A tyrosine on a helix, with a proline and an alanine about a turn away, is the landmark of the site we are looking at. It belongs to our target, a PadR family transcriptional regulator from the Terrabacteria group.

Here is the target: MAKLSPYETGELTDSIFFTLLVLIEPIHGYMIMQKVAEITNNSVIIGPATMYTTLGKMVGAGWIEEKEVDNSKKEYHITPKGEEILNRNLQQRQFLVDVAKRFLGGDLNG

And here is our starting point, a 66-residue minibinder: MTREEEFREMLREVLELRKEDPELFSKDLEGLVEQAMYFQQLPNYGEPLNDEERELIKEILEEMLQ

Modelled complex:
Amino acid sequence: MAKLSPYETGELTDSIFFTLLVLIEPIHGYMIMQKVAEITNNSVIIGPATMYTTLGKMVGAGWIEEKEVDNSKKEYHITPKGEEILNRNLQQRQFLVDVAKRFLGGDLNG
Amino acid sequence: MTREEEFREMLREVLELRKEDPELFSKDLEGLVEQAMYFQQLPNYGEPLNDEERELIKEILEEMLQ
Repeated sequence: MAKLSPYETGELTDSIFFTLLVLIEPIHGYMIMQKVAEITNNSVIIGPATMYTTLGKMVGAGWIEEKEVDNSKKEYHITPKGEEILNRNLQQRQFLVDVAKRFLGGDLNG
Repeated sequence: MTREEEFREMLREVLELRKEDPELFSKDLEGLVEQAMYFQQLPNYGEPLNDEERELIKEILEEMLQ
């Protein structure tokens, strides 16, 4: 029954990982979906309802901060806590890459 | 993608998320329409939707909830 969320474990889904990554620089909320799609060559597509609920959860976890810059628009930016989580997940993914290279019998770098 | 197709994709997403986290979503039609309009502002460059777009969202949502 107890399936822990990424916000409880700090183990990021791809969607959360790339959202956090694009927020290293402050950007308006409405640009986040486009930016994630662009940097992933459309391999990660986040719909607007999912994006909105994800941003709310990330703010609630203290991983990003939200600032109102116009009457109806918000800007988001990673926090130091968010940076720690992002870096931990990056290291975990690099470890997977390193291990996989040894098993696949070739140079994945090409 | 047409505006209608865009709304249909977003509304399918809303209904799927509601299955997972029903407490995050309004229980009645009018409230759910308002939430959907709010979510759609993100791809609409933060700009509110008009009455015509509201009616289209409501029409699609009524169809999906049959």

Every structure and every change in binding you will hear about is computed, and none is measured. Each candidate carries swaps in the binder and is compared with the running best, initially the starting design.

We begin in the binder's first helix, with E13P and L17V. E13 lies against the target's G47, A49 and T50 and hydrogen-bonds to the last two, while L17 rests on A49 and T50. Relative to the running best, the pair is likely to be very detrimental to binding. The candidate cannot be placed reliably on the target. Proline may disturb the helix and valine may fall short, but we cannot separate the two.

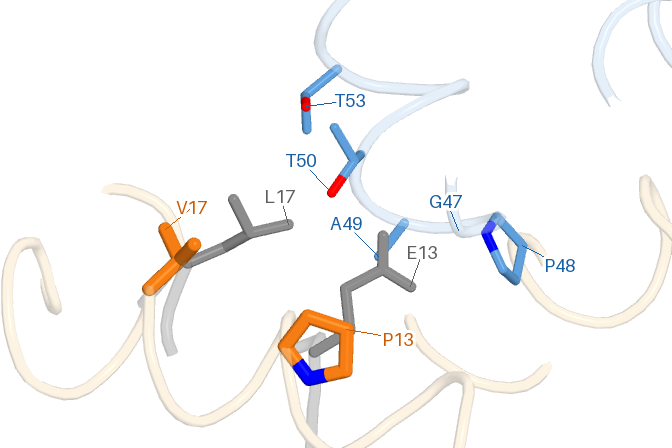
E13P and L17V, overlaid on the earlier pose near the target's G47, A49 and T50, with old side chains gray, new ones orange and target residues blue. Here and below, any dashes link polar atoms that lie close in one sampled model; only those that persist from model to model count as bonds in the text.

Now take L17F with L42F. L17 meets the target's A49 and T50, and L42, in the second helix, meets its G29, M51 and Y52. Here predicted binding suffers badly. No convincing complex emerges. One of the rings may crowd its surroundings, though this pair cannot tell us which.

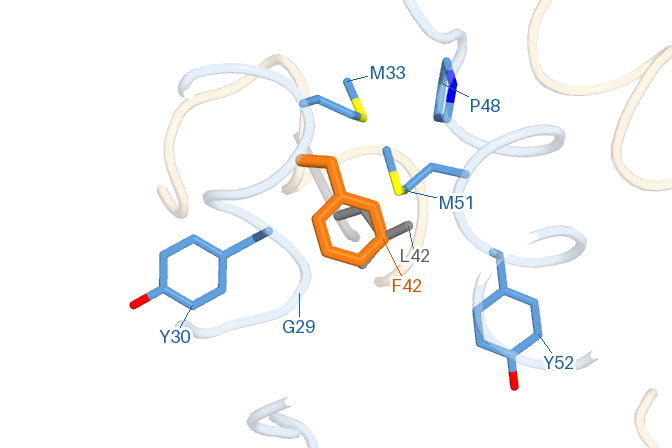
L42F beside the target's G29, M51 and Y52.

E13D shortens the glutamate that hydrogen-bonds to the target's A49 and T50. The predicted outcome is a loss of binding, and the binder's position becomes uncertain. Since the charge is kept, I suspect lost reach, or aspartate's poorer fit in a helix.

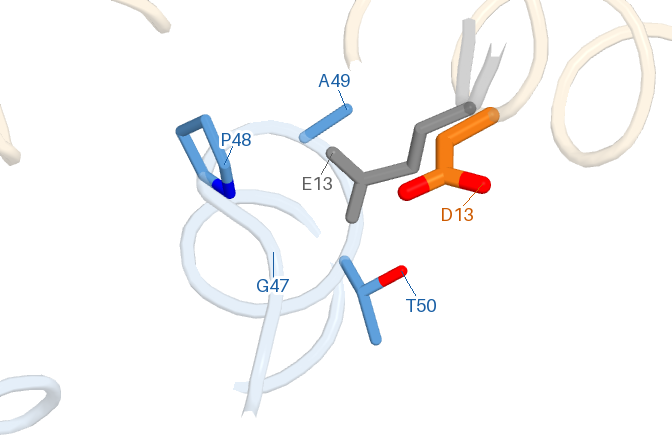
E13D beside the target's G47, A49 and T50.

V14I enlarges a first-helix residue that only grazes the target's A49. In silico, this should lower affinity. We get no trustworthy structure, and so faint a contact does little to explain why.

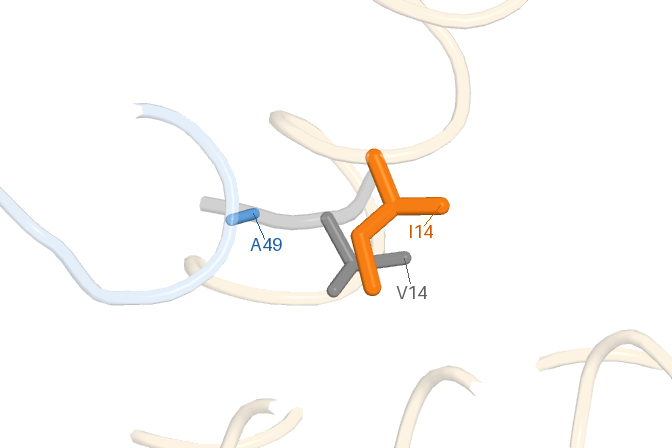
V14I near the target's A49.

Next come E13M and L42M, replacing the hydrogen-bond partner of the target's A49 and T50 and the leucine against its G29, M51 and Y52. With the running best as the baseline, they sharply lower predicted affinity. The complex is left unresolved. Methionine cannot reproduce glutamate's hydrogen bonds and is floppier than leucine, so either swap could be responsible.

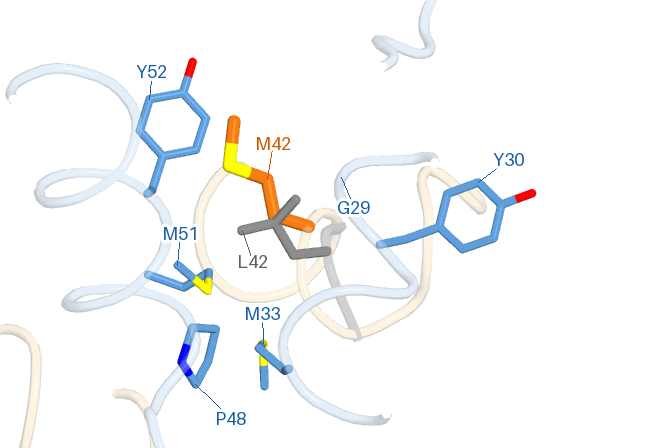
L42M, overlaid on the earlier pose, near the target's G29, M51 and Y52.

Consider F39E with Y45F. F39, in the second helix, covers the target's A49 and Y52, and Y45, in the following loop, leans on its Y30. This pair is likely detrimental to binding. No dependable arrangement is found. A charge on a largely nonpolar patch is a plausible cause, although the loop also loses a hydroxyl.

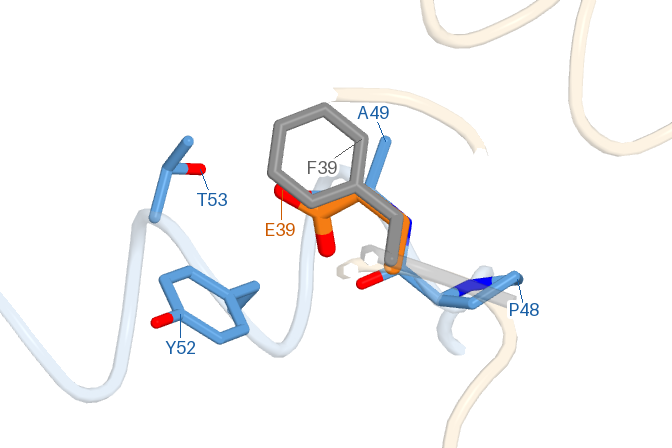
F39E, overlaid on the earlier pose, near the target's A49 and Y52.

G46W puts the largest side chain on a loop glycine that just brushes the target's Y30 and K73. Modelled binding suffers severely, with no clear placement for the binder. Perhaps the loop needs glycine's flexibility, or there is no room for the ring.

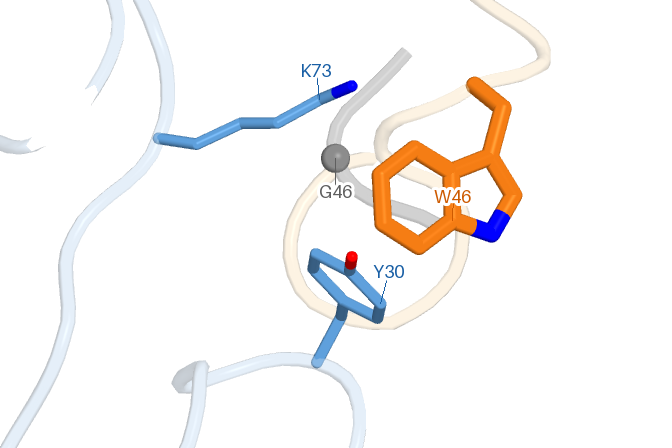
G46W, overlaid on the earlier pose, near the target's Y30 and K73.

We turn to E6Q and P43E. E6, in the first helix, has no lasting contact with the target, while P43, in the second, sits against the target's P48. The computed outcome is a loss of binding. The docking is too doubtful to read. An acid may be unwelcome beside P48, but E6Q could also contribute.

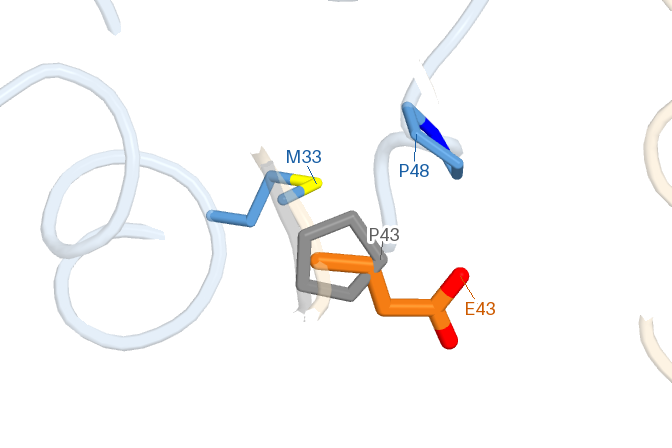
P43E near the target's M33 and P48.

F39Y adds a hydroxyl to the ring covering the target's A49 and Y52. In silico, it should raise affinity, so it becomes the running best. Y39 keeps both partners and also reaches P48, and the whole binder shifts. Its L17 gains the target's T53, and its L24 gains G56 and K57. Meanwhile its M10 leaves the target's P48, and its E13 loses G47 and the hydrogen bond to the A49 backbone. The benefit may come from this reseating as much as from the longer side chain.

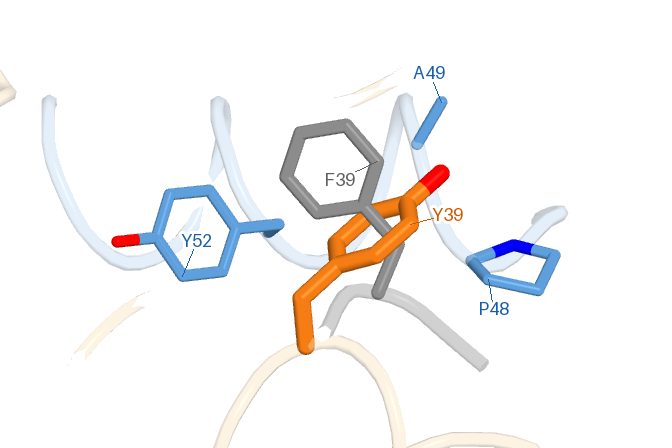
F39Y beside the target's P48, A49 and Y52.

Q35N trims a second-helix amide that skims the target's Y52. Against the running best, it raises predicted affinity, and we carry it forward. N35 touches Y52 just as lightly, so the contacts leave the gain unexplained.

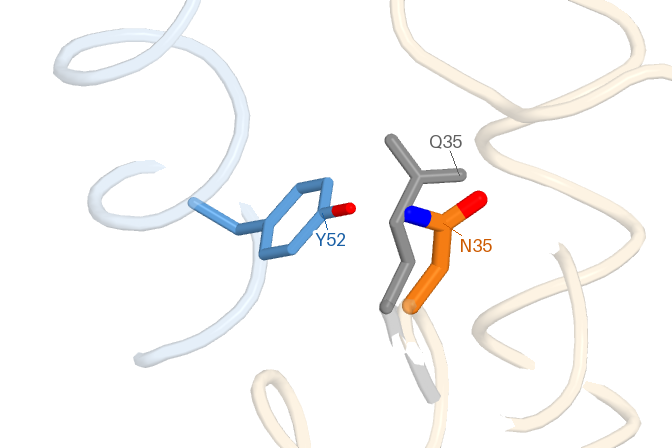
Q35N near the target's Y52.

Y39E replaces the ring that spans the target's P48, A49 and Y52. This swap is likely to be highly detrimental to binding. No credible complex forms in the model. With glutamate now tested alone, we can infer that this patch prefers an aromatic face to a charge that is costly to bury.

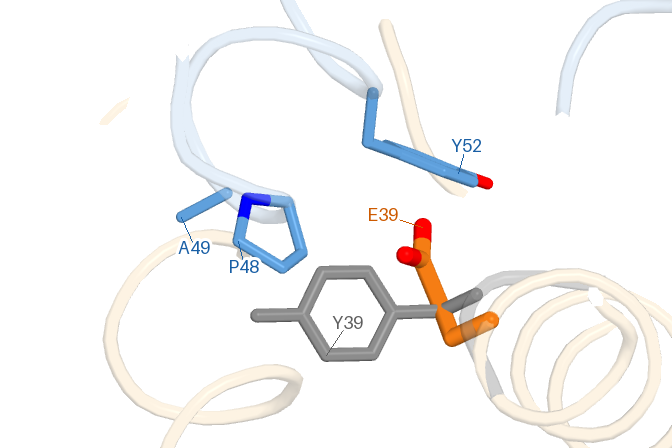
Y39E, overlaid on the earlier pose, near the target's P48, A49 and Y52.

Now we pair L42F with P43R. At this stage L42 contacts the target's M51 and Y52, and P43 contacts its P48. Predicted binding improves, and both swaps join the running best. F42 spreads across the target's G29, Y30, M33, P48, M51, Y52 and L55, while R43 stays against P48. The ring may fill a nonpolar hollow, and arginine may suit the helix better than proline, but this candidate cannot divide the credit. Notice that L42F fared badly earlier, alongside L17F and in a different background.

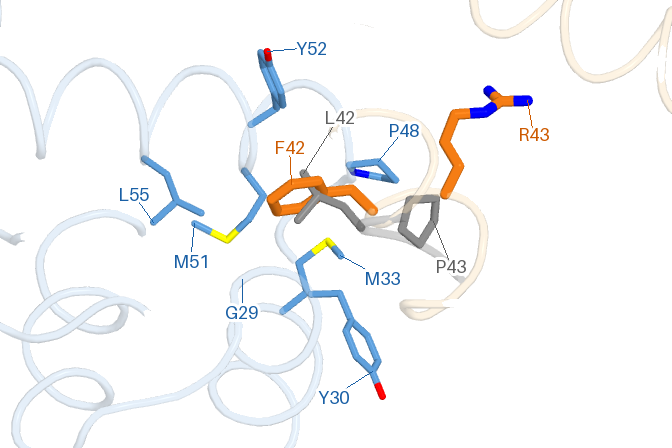
L42F and P43R among the target's Y30, M33, P48, M51, Y52 and L55.

D21Y changes a loop aspartate that forms a salt bridge with the target's K57. The predicted outcome is a loss of binding. Y21 lies against T53 and K57, but that added surface apparently does not repay the lost charge pair.

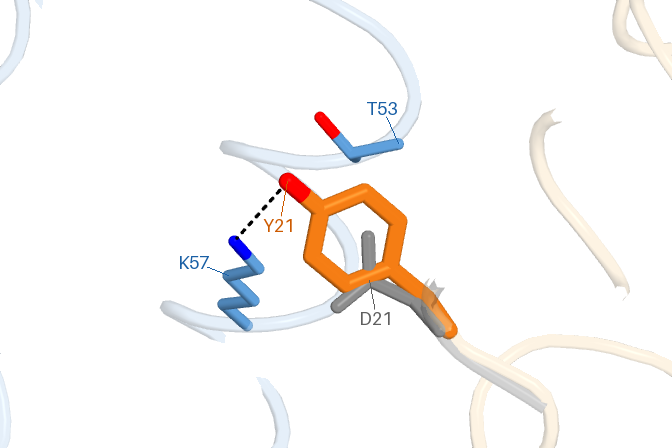
D21Y beside the target's T53 and K57.

Y45Q alters a loop residue that by now only brushes the target's Y30. In silico, it should not appreciably alter affinity, and we keep the tyrosine. Q45 makes the same faint contact, which suggests that little depends on a ring here.

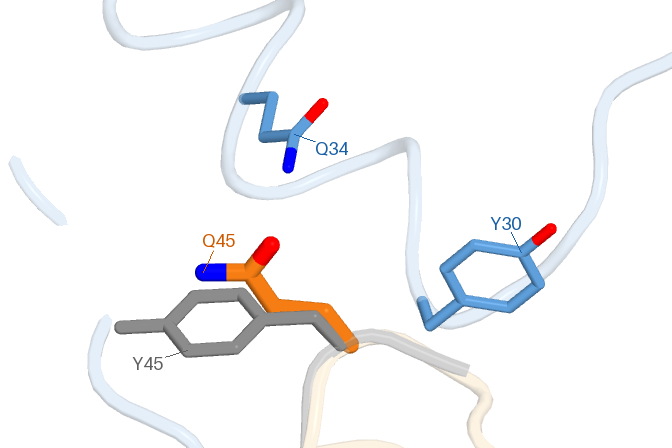
Y45Q near the target's Y30 and Q34.

Take N35E with F42V. N35 skims the target's Y52, and F42 occupies the hollow bordered by its Y30, M33, M51 and Y52. Compared with the running best, the pair greatly lowers predicted affinity. The binder has no well-defined position. Valine may be too small, or an acid may sit poorly near Y52, and neither is tested alone.

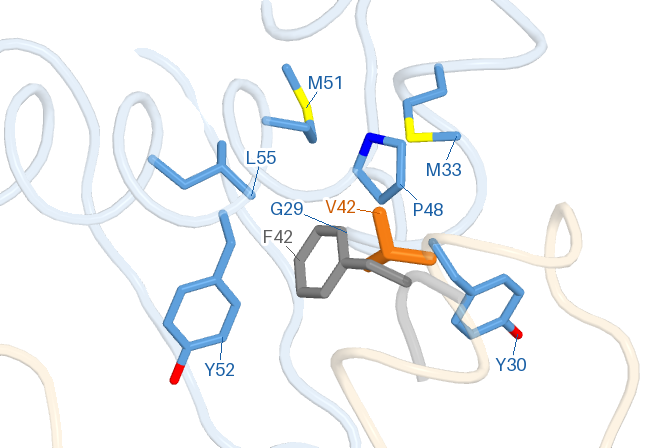
F42V among the target's Y30, M33, M51 and Y52.

F42L returns leucine to that same hollow, with the binder's R43 still in place. It is likely neutral for binding, so F42 stays. L42 retains the target's G29, Y30, M33, M51 and Y52 but misses P48 and L55, and the binder's L17 loses T53. Leucine therefore seems large enough, and the earlier paired gain may owe more to P43R than to the ring.

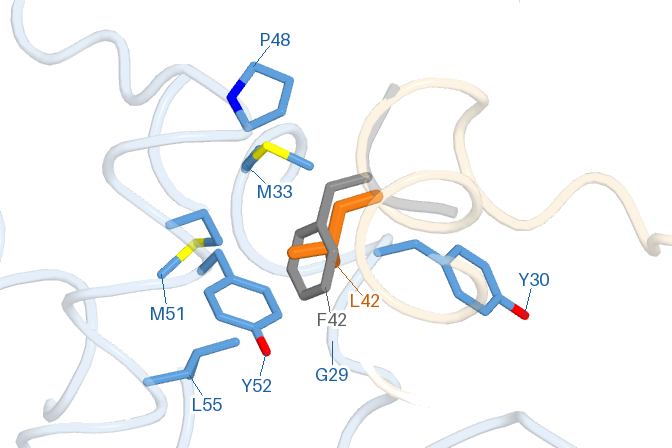
F42L among the target's G29, Y30, M33, M51 and Y52.

L24T puts a small polar residue in place of the loop leucine resting on the target's T53 and G56. Predicted binding suffers greatly, and the swap is dropped. T24 holds no persistent contact with the target. Glycine leaves an open spot on the target's helix, which leucine can probably cover and threonine cannot.

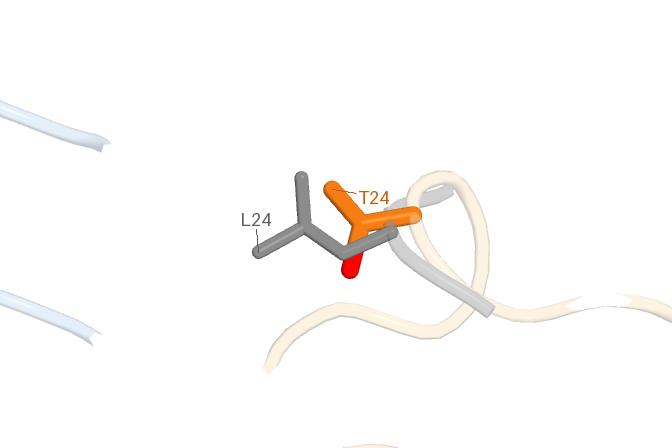
L24T, with the old binder overlaid on the new pose and no target residue close enough to draw.

The best design overall carries Q35N, F39Y, L42F and P43R. It is predicted to bind far better than the start, with a confidently modelled interface.

Here is its sequence: MTREEEFREMLREVLELRKEDPELFSKDLEGLVENAMYYQQFRNYGEPLNDEERELIKEILEEMLQ

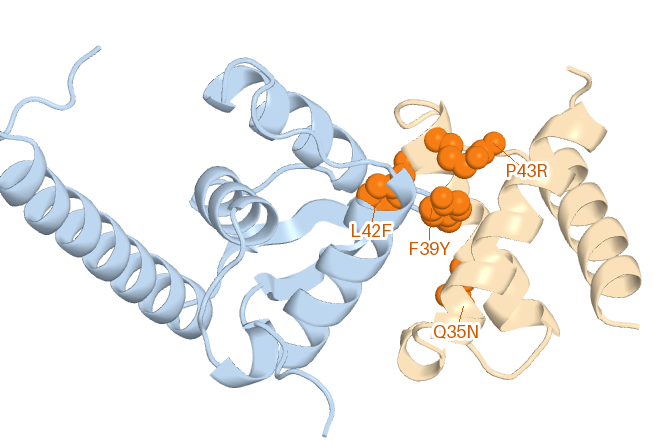
The whole final complex, with the target pale blue, the binder pale orange and the side chains that differ from the start as orange spheres.

So what does this target want? The predictions favor a binder that surrounds the target's Y52 with large, mostly nonpolar side chains. Binder position 39 does best with tyrosine, across P48, A49 and Y52, and position 42 takes phenylalanine or leucine beside Y30, M33 and M51. Arginine at 43, against P48, and asparagine at 35 are favored for less clear reasons. The binder's F25 and Y38 also meet Y52, its Y38 hydrogen-bonds to the target's Y76, and its Q41 to the backbone of S72, though no swap tests these.

Along the same target helix, the predictions favor leucine at binder position 24 over T53 and G56, and aspartate at 21 to pair with K57. The binder's L17 covers A49 and T53 and is worth keeping, although it is only ever changed in pairs. They argue against an acid at 39, a small polar residue at 24, tryptophan at 46 and, at least in the starting design, shortening E13 or enlarging V14. And they caution against trading a salt bridge for bulk, because touching more of this target does not always improve predicted binding.